# Substitutions in a nanobody against a TonB C-terminal domain

A glutamate sits on a strand of the target, a TonB C-terminal domain-containing protein from Myxococcota, with three nonpolar side chains of the starting nanobody gathered against its charged one. Structures and outcomes here are all computed, not measured: each effect is judged from a predicted complex.

Target sequence: MPSPKIALALGVLLSALASADASRAAAQEDGGFDRSAASSALSSVDLAKCKNPKAARGEGHVLVRFAPSGSASEAVVDKGPMVGTPVAKCIAGQYKKAKVPAFKGQPVQVGKTFHFD

Starting nanobody: EVQLVESGGGLVQPGGSLRLSCAASDYTSSYYLMGWYRQAPGKGREFVAAIFPGGFILYADSVKGRFTISRDNSKNTVYLQMNSLRAEDTAVYYCAAQGVKKPGTDYWGQGTQVTVSS

Predicted complex (target, then binder):
């Protein structure tokens, strides 16, 4: 039978769980920008309308800037075989359709790796 | 038609600085994204930095905090201030004017060489 003093050690474990909650709350105070919503929005972007038999294909990367309103104000394909081509402008245009909840502070830049067939 | 002329490239030691200029002719800044791209030997073209018509600025992650892009509309000139240069910044740097309202109307300079070497 464990002693009552061993039961007091469970109180210490509950304090550790409170610390984890504080860490999560601190991350949510980062200007209100929702990084999870941004990841979901960028993953949902459909590039099908940019398909062109003559366009470069493969893995690329896009930089997206979210304005405090939550709109993707600017985007550019910064790496991959599409860089500086007309199809890169089409791809960036699709990423500019992404939206996140409005936040406070300065615009936030996010990157996303994509595959373009 | 827009003509772009880059200048300010050269040889510099690691940790040094260079300022690139891109003089543009016959251009209205409200129609174009003005940007810098670079290409090292044997590598693909890479985006560096851009100013959009509304004044928004994007940097590639590899140059953020070290490079600053700016614009002087009275001179139709875009600048790239490059600080804390590293060997991996060695490339030909190209200025581009990319139409945001007129698809297919992109203009490119001839490039200026930047070499970072001990």
């Amino acid at each position: 039978m464990p002693s009552p003093k061993i039961a007091l050690a469970l109180g210490v474990l509950l304090s550790a769980l409170a610390s984890a909650d504080a860490s999560r709350a601190a991350a949510q105070e980062d200007g209100g920008f929702d990084r999870s919503a941004a990841s979901s929005a960028l993953s949902s972007v459909d590039l099908a309308k940019c398909k062109n038999p003559k366009a470069a294909r493969g893995e690329g990367h896009v930089l997206v800037r979210f304005a405090p309103s939550g709109s993707a104000s600017e985007a550019v394909v910064d790496k991959g075989p599409m860089v500086g081509t007309p199809v890169a402008k089409c791809i960036a245009g699709q990423y500019k359709k992404a939206k996140v909840p409005a936040f406070k502070g300065q615009p936030v830049q996010v990157g996303k790796t994509f595959h373009f067939d | 038609e827009v003509q772009l002329v880059e200048s300010g490239g050269g040889l510099v030691q690691p940790g040094g600085s260079l300022r690139l200029s891109c003089a543009a002719s016959d251009y209205t800044s409200s129609y174009y994204l003005m940007g810098w791209y670079r290409q090292a030997p044997g590598k693909g073209r890479e985006f560096v930095a851009a100013i959009f018509p509304g004044g928004f600025i994007l940097y590639a992650d590899s140059v953020k905090g070290r490079f600053t892009i700016s614009r002087d509309n009275s001179k139709n000139t875009v600048y790239l201030q490059m600080n804390s240069l590293r060997a991996e910044d060695t490339a030909v740097y190209y200025c581009a004017a990319q139409g945001v309202k007129k698809p297919g109307t992109d203009y490119w300079g001839q490039g200026t060489q930047v070499t970072v070497s001990s």

Numbering is sequential along each chain and follows no antibody scheme. The glutamate is the target's Glu74, met by Phe52, Phe56 and Leu58 of the nanobody's second binding loop, CDR2. The third loop, CDR3, reaches Lys89 on a target helix, while framework residues cover the target's Val76, Asp78, Val83 and Gly84. Each round makes one substitution in the incumbent, the best design so far.

## Round 1: glutamine 98 to tyrosine

Changing glutamine 98 to tyrosine in CDR3 gives a design that underperforms badly in silico. The glutamine only grazes the target's Gly84, and the variant has no reliable pose. The bulky ring may not fit, but there are no trustworthy contacts to confirm that.

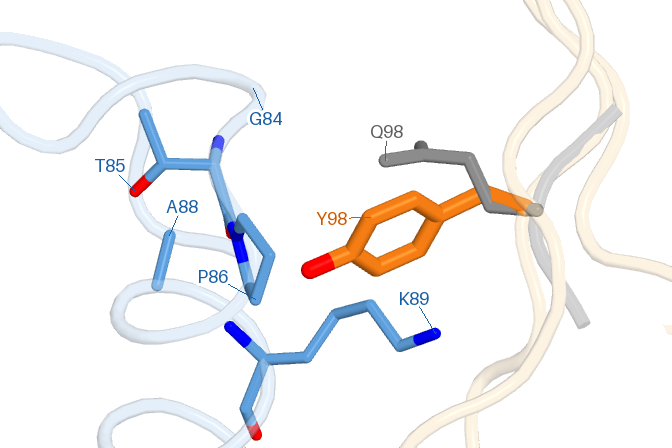
Glutamine 98 (gray) to tyrosine (orange), overlaid on the earlier pose, with target residues including Gly84 and Lys89 in blue. Here and below, any dashes link polar atoms that lie close in one sampled model; only those that persist from model to model count as bonds in the text.

## Round 2: leucine 58 to glutamate

With glutamate at CDR2 position 58, the nanobody underperforms by a wide margin. Leucine lies against the target's Arg65, Glu74, Ala75, Val76 and Gln109, whereas the variant cannot be placed with confidence. Burying a carboxylate beside a valine and another glutamate is probably costly.

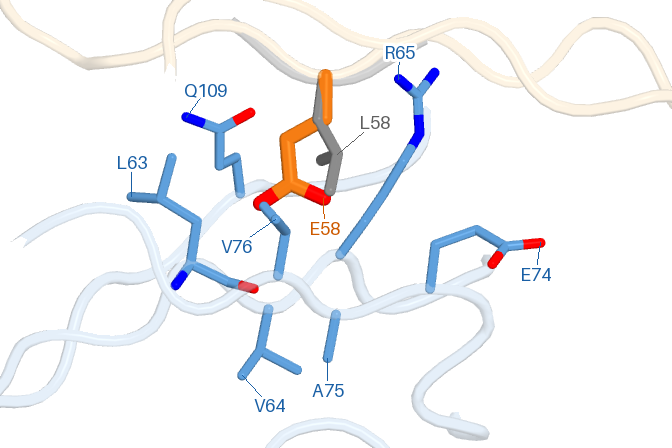
Leucine 58 to glutamate, overlaid on the earlier pose near target Arg65, Glu74 and Val76.

## Round 3: glycine 99 to glutamate

Glycine 99 to glutamate, in CDR3, underperforms in silico. The glycine backbone hydrogen-bonds to the target's Lys89. Glutamate might seem a natural partner for lysine, yet it loses that bond and makes only faint contact.

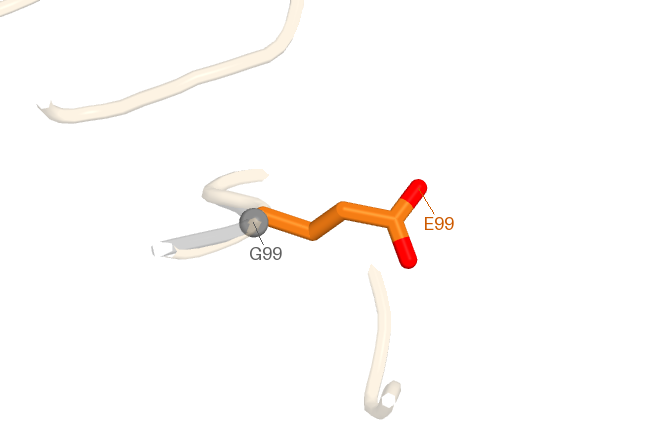
Glycine 99 to glutamate, with no target residue near enough to draw.

## Round 4: phenylalanine 56 to glutamine

Glutamine in place of CDR2's phenylalanine 56 strongly outperforms the starting design in silico and becomes the incumbent. The ring rested on the target's Glu74, while glutamine reaches both Glu74 and Arg65. A flexible amide plausibly suits this charged pair better. In CDR3, Gln98 also settles against the target's Lys89.

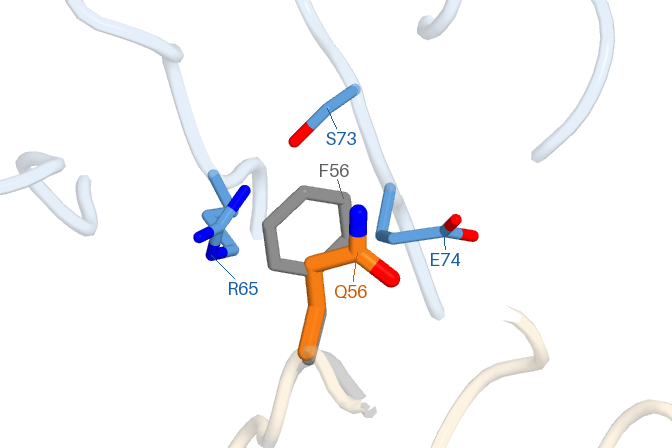
Phenylalanine 56 to glutamine, beside target Arg65, Ser73 and Glu74.

## Round 5: phenylalanine 52 to methionine

Phenylalanine 52 to methionine, also in CDR2, underperforms the new incumbent. Both side chains lie against the target's Glu74, but the neighbors suffer: Gln56 leaves the target's Arg65, and Leu58 leaves Glu74 and Ala75. The phenyl ring may help hold the loop in position.

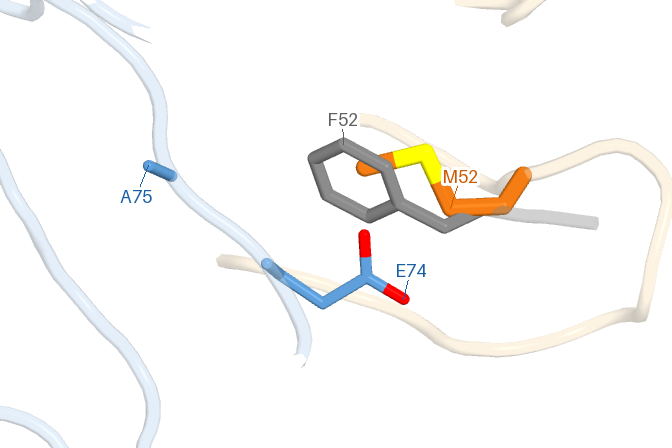
Phenylalanine 52 to methionine, near target Glu74 and Ala75.

## Round 6: phenylalanine 52 to tyrosine

Tyrosine at position 52 also underperforms in silico. It retains the contact with the target's Glu74 and adds a hydrogen bond to the backbone of Ala75, but Gln56 again loses the target's Arg65. Accommodating the hydroxyl may cost more than its bond returns.

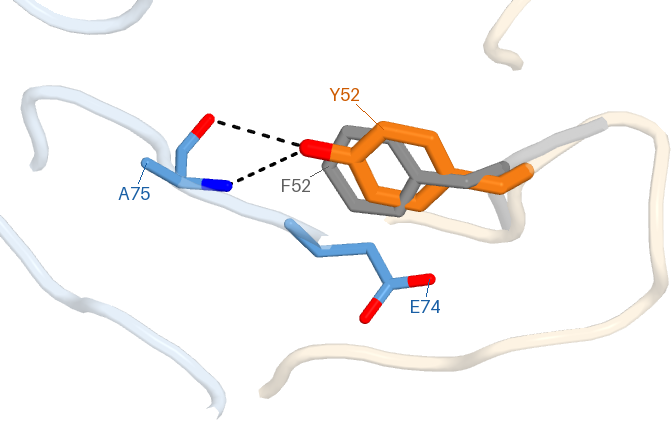
Phenylalanine 52 to tyrosine, with target Glu74 and Ala75.

## Round 7: leucine 58 to serine

The leucine 58 to serine variant underperforms severely. Leucine's broad contact with the target strands gives way to an uncertain pose. Serine is uncharged, so the likely problem is a side chain too small and polar to cover this patch.

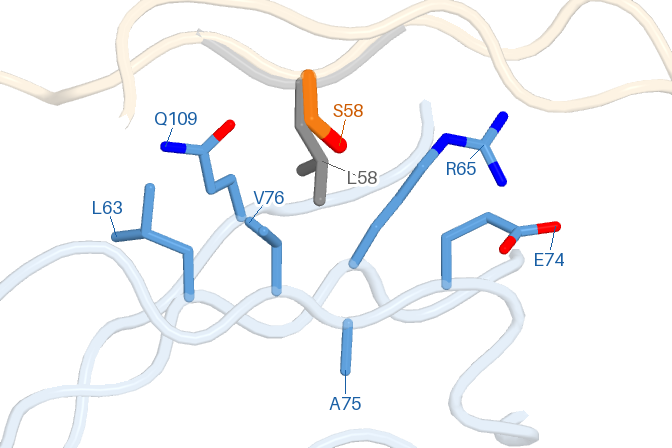
Leucine 58 to serine, superimposed on the earlier pose by target Leu63, Arg65 and Val76.

## Round 8: phenylalanine 52 to histidine

Histidine at position 52 underperforms heavily in silico. The smaller, more polar ring scarcely reaches the target's Glu74, and Gln56 loses both Arg65 and Glu74. The nanobody's Ile57 gains a backbone hydrogen bond to Arg65, apparently too little to compensate.

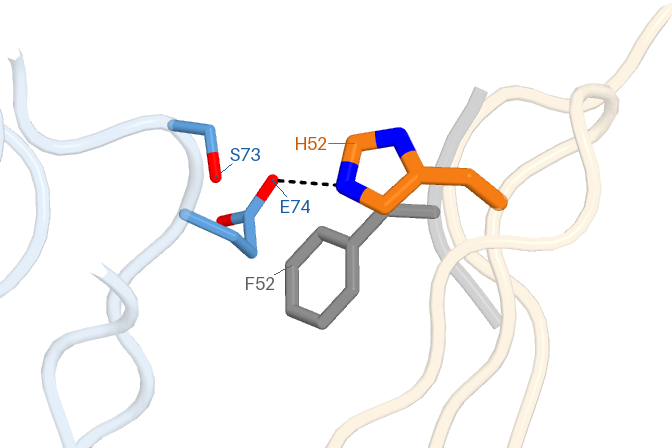
Phenylalanine 52 to histidine, with the old binder overlaid on the new pose near target Ser73 and Glu74.

## Round 9: leucine 58 to valine

Shortening leucine 58 to valine yields a design that underperforms. Leucine's close packing dwindles to light touches on the target's Leu63, Arg65, Val76 and Gln109, and Gln98 loses the target's Lys89. Being nonpolar seems insufficient without the length to reach the strands.

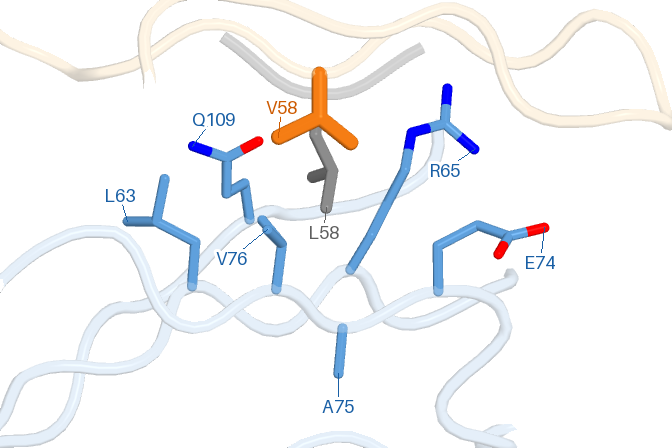
Leucine 58 to valine, facing target Leu63, Arg65, Val76 and Gln109.

## Round 10: aspartate 106 to isoleucine

In CDR3, aspartate 106 to isoleucine underperforms in silico. The aspartate, salt-bridged to the target's Lys89 at the start, only brushes it in this incumbent. Isoleucine lies against the target's Gly84 and Thr85 instead, and these added contacts leave the setback unexplained.

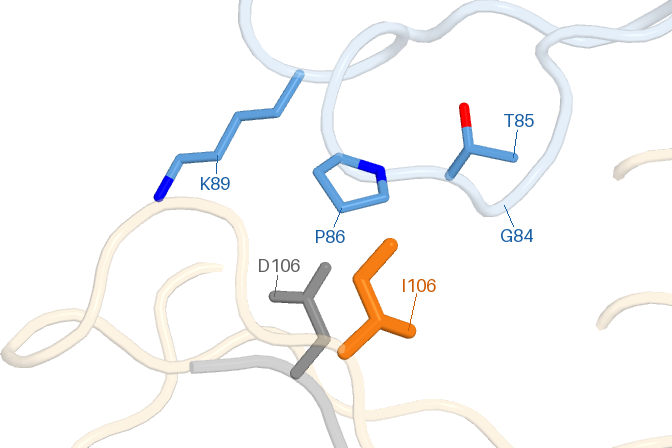
Aspartate 106 to isoleucine, near target Gly84, Thr85 and Lys89.

## Round 11: tyrosine 59 to methionine

Replacing CDR2's tyrosine 59 with methionine makes the design underperform sharply. The backbone hydrogen bond to the target's Gln109 survives, but Gln56 loses the target's Glu74. New hydrogen bonds join the nanobody's Tyr32 to Glu74 and Lys96, and its Gly104 backbone to Lys89. The contacts do not explain so large a drop.

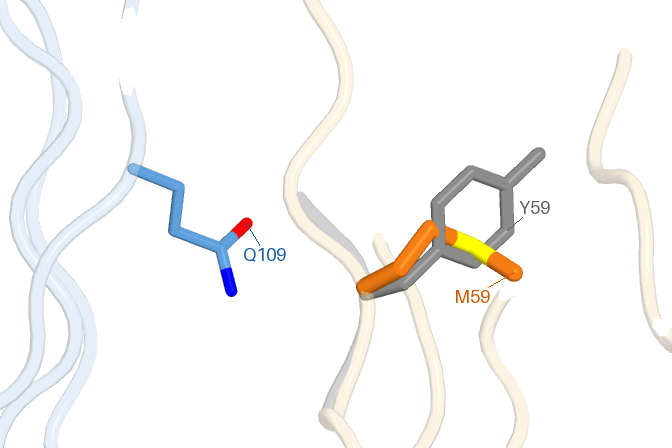
Tyrosine 59 to methionine, beside target Gln109.

## Round 12: proline 103 to valine

Proline 103 to valine, in CDR3, performs on a par with the incumbent and is not kept. Proline skims the target's Lys89, valine has no lasting contact, and Gln98 slips off that lysine. The position appears peripheral.

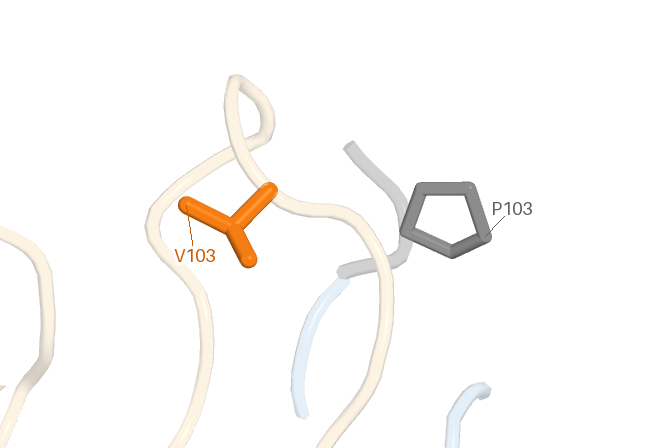
Proline 103 to valine, with the old binder overlaid on the new pose and no target residue in drawing range.

## Round 13: aspartate 106 to serine

Serine at position 106 underperforms in silico. It trades a faint contact with the target's Lys89 for a faint one with Gly84. It may be too short to offer anything in exchange for the lost charge.

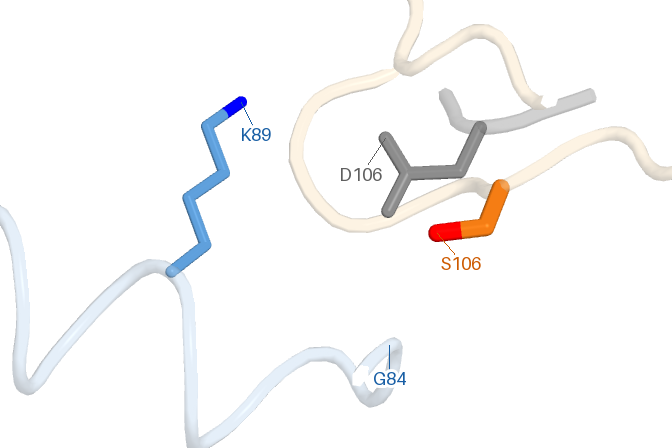
Aspartate 106 to serine, with target Gly84 and Lys89.

## Round 14: leucine 58 to methionine

Leucine 58 to methionine outperforms the incumbent in silico and replaces it, joining Gln56. Methionine keeps the target's Arg65, Glu74, Val76 and Gln109, gives up Ala75, and adds Leu63 and Val64. The gain comes even though Gln56 leaves Glu74 and Gln98 leaves Lys89. Given the results for glutamate, serine and valine, this patch seems to reward nonpolar reach.

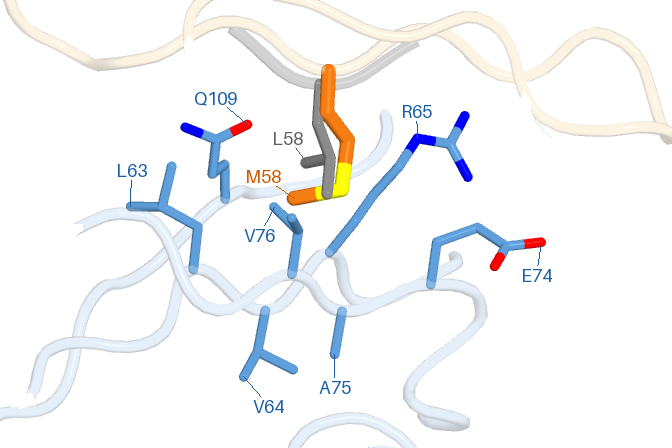
Leucine 58 to methionine, against target Leu63, Val64, Arg65, Glu74, Val76 and Gln109.

## Round 15: phenylalanine 52 to arginine

With arginine at position 52, the design underperforms by a large margin. Arginine keeps contact with the target's Glu74 and adds a salt bridge, but brings its positive charge close to the target's Lys96. Phe47, Gln56 and Gly99 lose their links to the target's Leu63, Arg65 and Lys89, respectively. Repulsion may add to the loop disturbance suggested by every replacement of this ring.

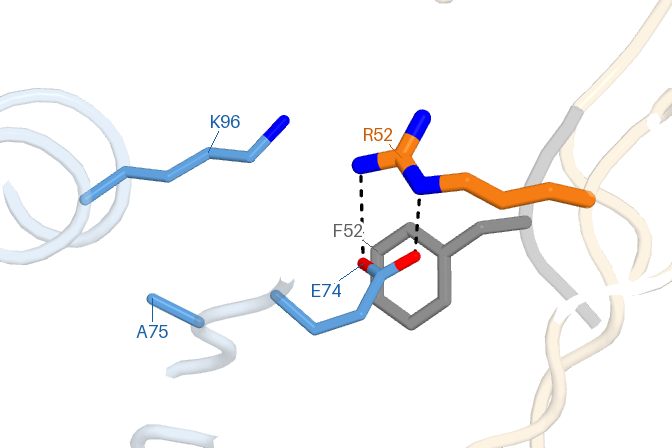
Phenylalanine 52 to arginine, near target Glu74, Ala75 and Lys96.

## Round 16: tyrosine 59 to arginine

Tyrosine 59 to arginine underperforms in silico. Its backbone still bonds to the target's Gln109, and Tyr32 gains a hydrogen bond to the target's Glu74. However, Asp61 loses its bond to Gln109 and Gly99 its bond to Lys89. Since methionine also fares poorly, tyrosine may support the nanobody's own structure.

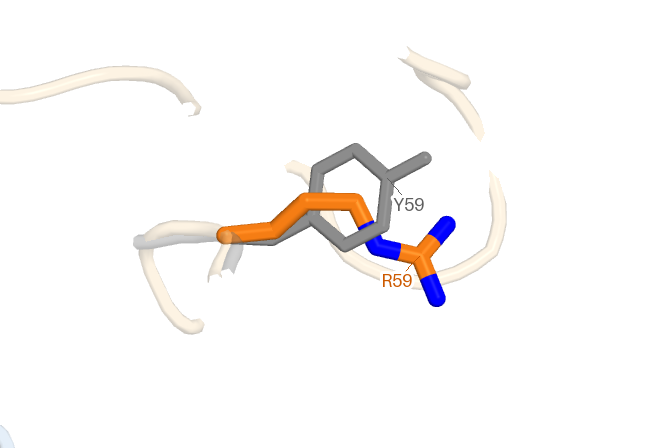
Tyrosine 59 to arginine, with no target residue close enough to show.

## Round 17: isoleucine 57 to asparagine

Asparagine in place of CDR2's isoleucine 57 underperforms. Either residue only grazes the target's Arg65, so the contacts offer no explanation. Isoleucine's preference for an extended backbone could matter here.

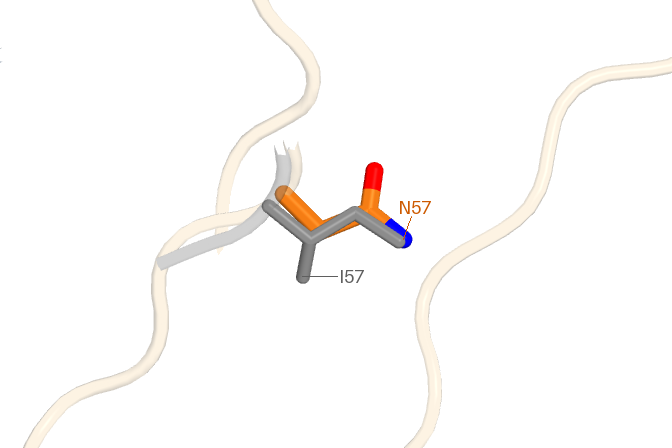
Isoleucine 57 to asparagine, with no target residue within drawing distance.

## Round 18: glycine 99 to leucine

Glycine 99 to leucine roughly matches the incumbent in silico and is not carried forward. The backbone hydrogen bond to the target's Lys89 persists. There appears to be room for a side chain, so glutamate's trouble more likely involved its charge or the lost bond.

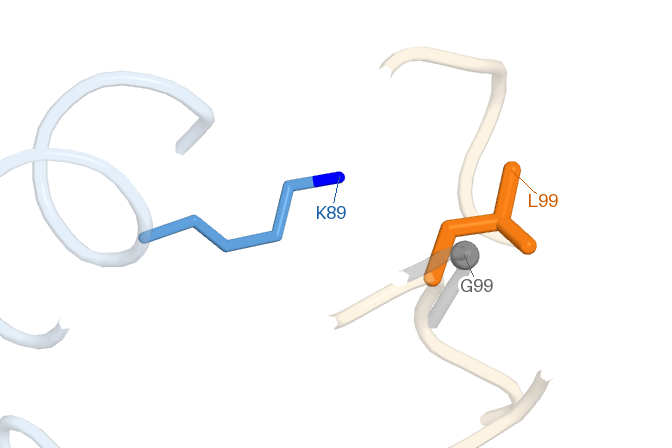
Glycine 99 to leucine, beside target Lys89.

## Round 19: aspartate 106 to methionine

Methionine at position 106 outperforms in silico and gives a new incumbent. Aspartate, once more salt-bridged to the target's Lys89, yields to a side chain resting on Gly84. Tyr32 gains a hydrogen bond to the target's Glu74 and contact with Lys89, Phe52 reaches Val76, and Phe47 leaves Leu63. Isoleucine also reached Gly84, so methionine's unbranched flexibility may be the difference, although isoleucine and serine were tried in an earlier incumbent.

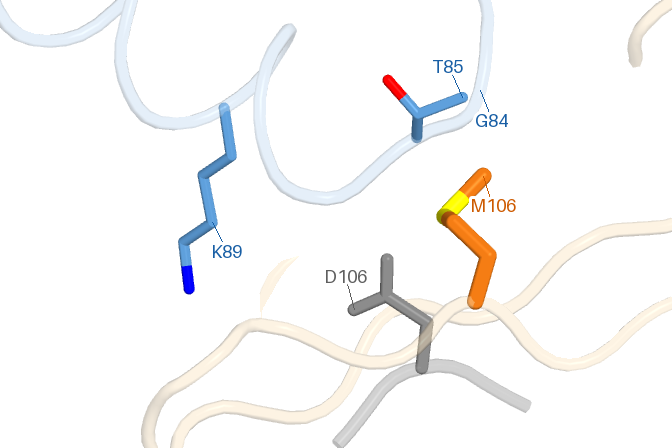
Aspartate 106 to methionine, near target Gly84, Thr85 and Lys89.

## The resulting design

The best design combines phenylalanine 56 to glutamine, leucine 58 to methionine and aspartate 106 to methionine. It far outperforms the start in silico, with a confidently predicted interface.

Final nanobody: EVQLVESGGGLVQPGGSLRLSCAASDYTSSYYLMGWYRQAPGKGREFVAAIFPGGQIMYADSVKGRFTISRDNSKNTVYLQMNSLRAEDTAVYYCAAQGVKKPGTMYWGQGTQVTVSS

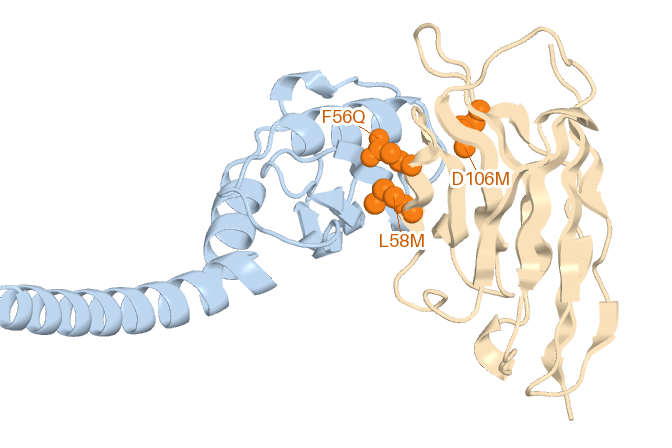
The final complex, with the target pale blue, the nanobody pale orange and the substituted side chains as orange spheres.

## What this target wants

Along the target's strands, the predictions favor a long, flexible, nonpolar side chain at nanobody position 58, where methionine spans Leu63 to Arg65, Glu74 to Val76, and Gln109. They favor a neutral amide at 56, where glutamine hydrogen-bonds to the target's Arg65 and Ser73 in the final model. Phe52 is best kept against the target's Glu74 and Val76, with Ile57 and Tyr59 retained nearby.

At the target's Gly84, the favored cover is methionine at 106 alongside Trp108. The target's Lys89 needs no salt bridge in the final model, where it meets Tyr32, Gln98 and the backbones of Gly99 and Val100. Four further nanobody residues, never varied, complete the interface: Tyr37 on Val83, Phe47 on Val76 and Asp78, Asp61 bonded to Gln109, and Tyr32 bonded to Glu74 and Lys96.

The predictions disfavor short or charged residues at 58, tyrosine at 98, and isoleucine or serine at 106. They also caution against simple charge matching, since arginine at 52 and glutamate at 99 both underperform despite an opposite charge nearby. A new bond is worth judging by what happens to the contacts around it.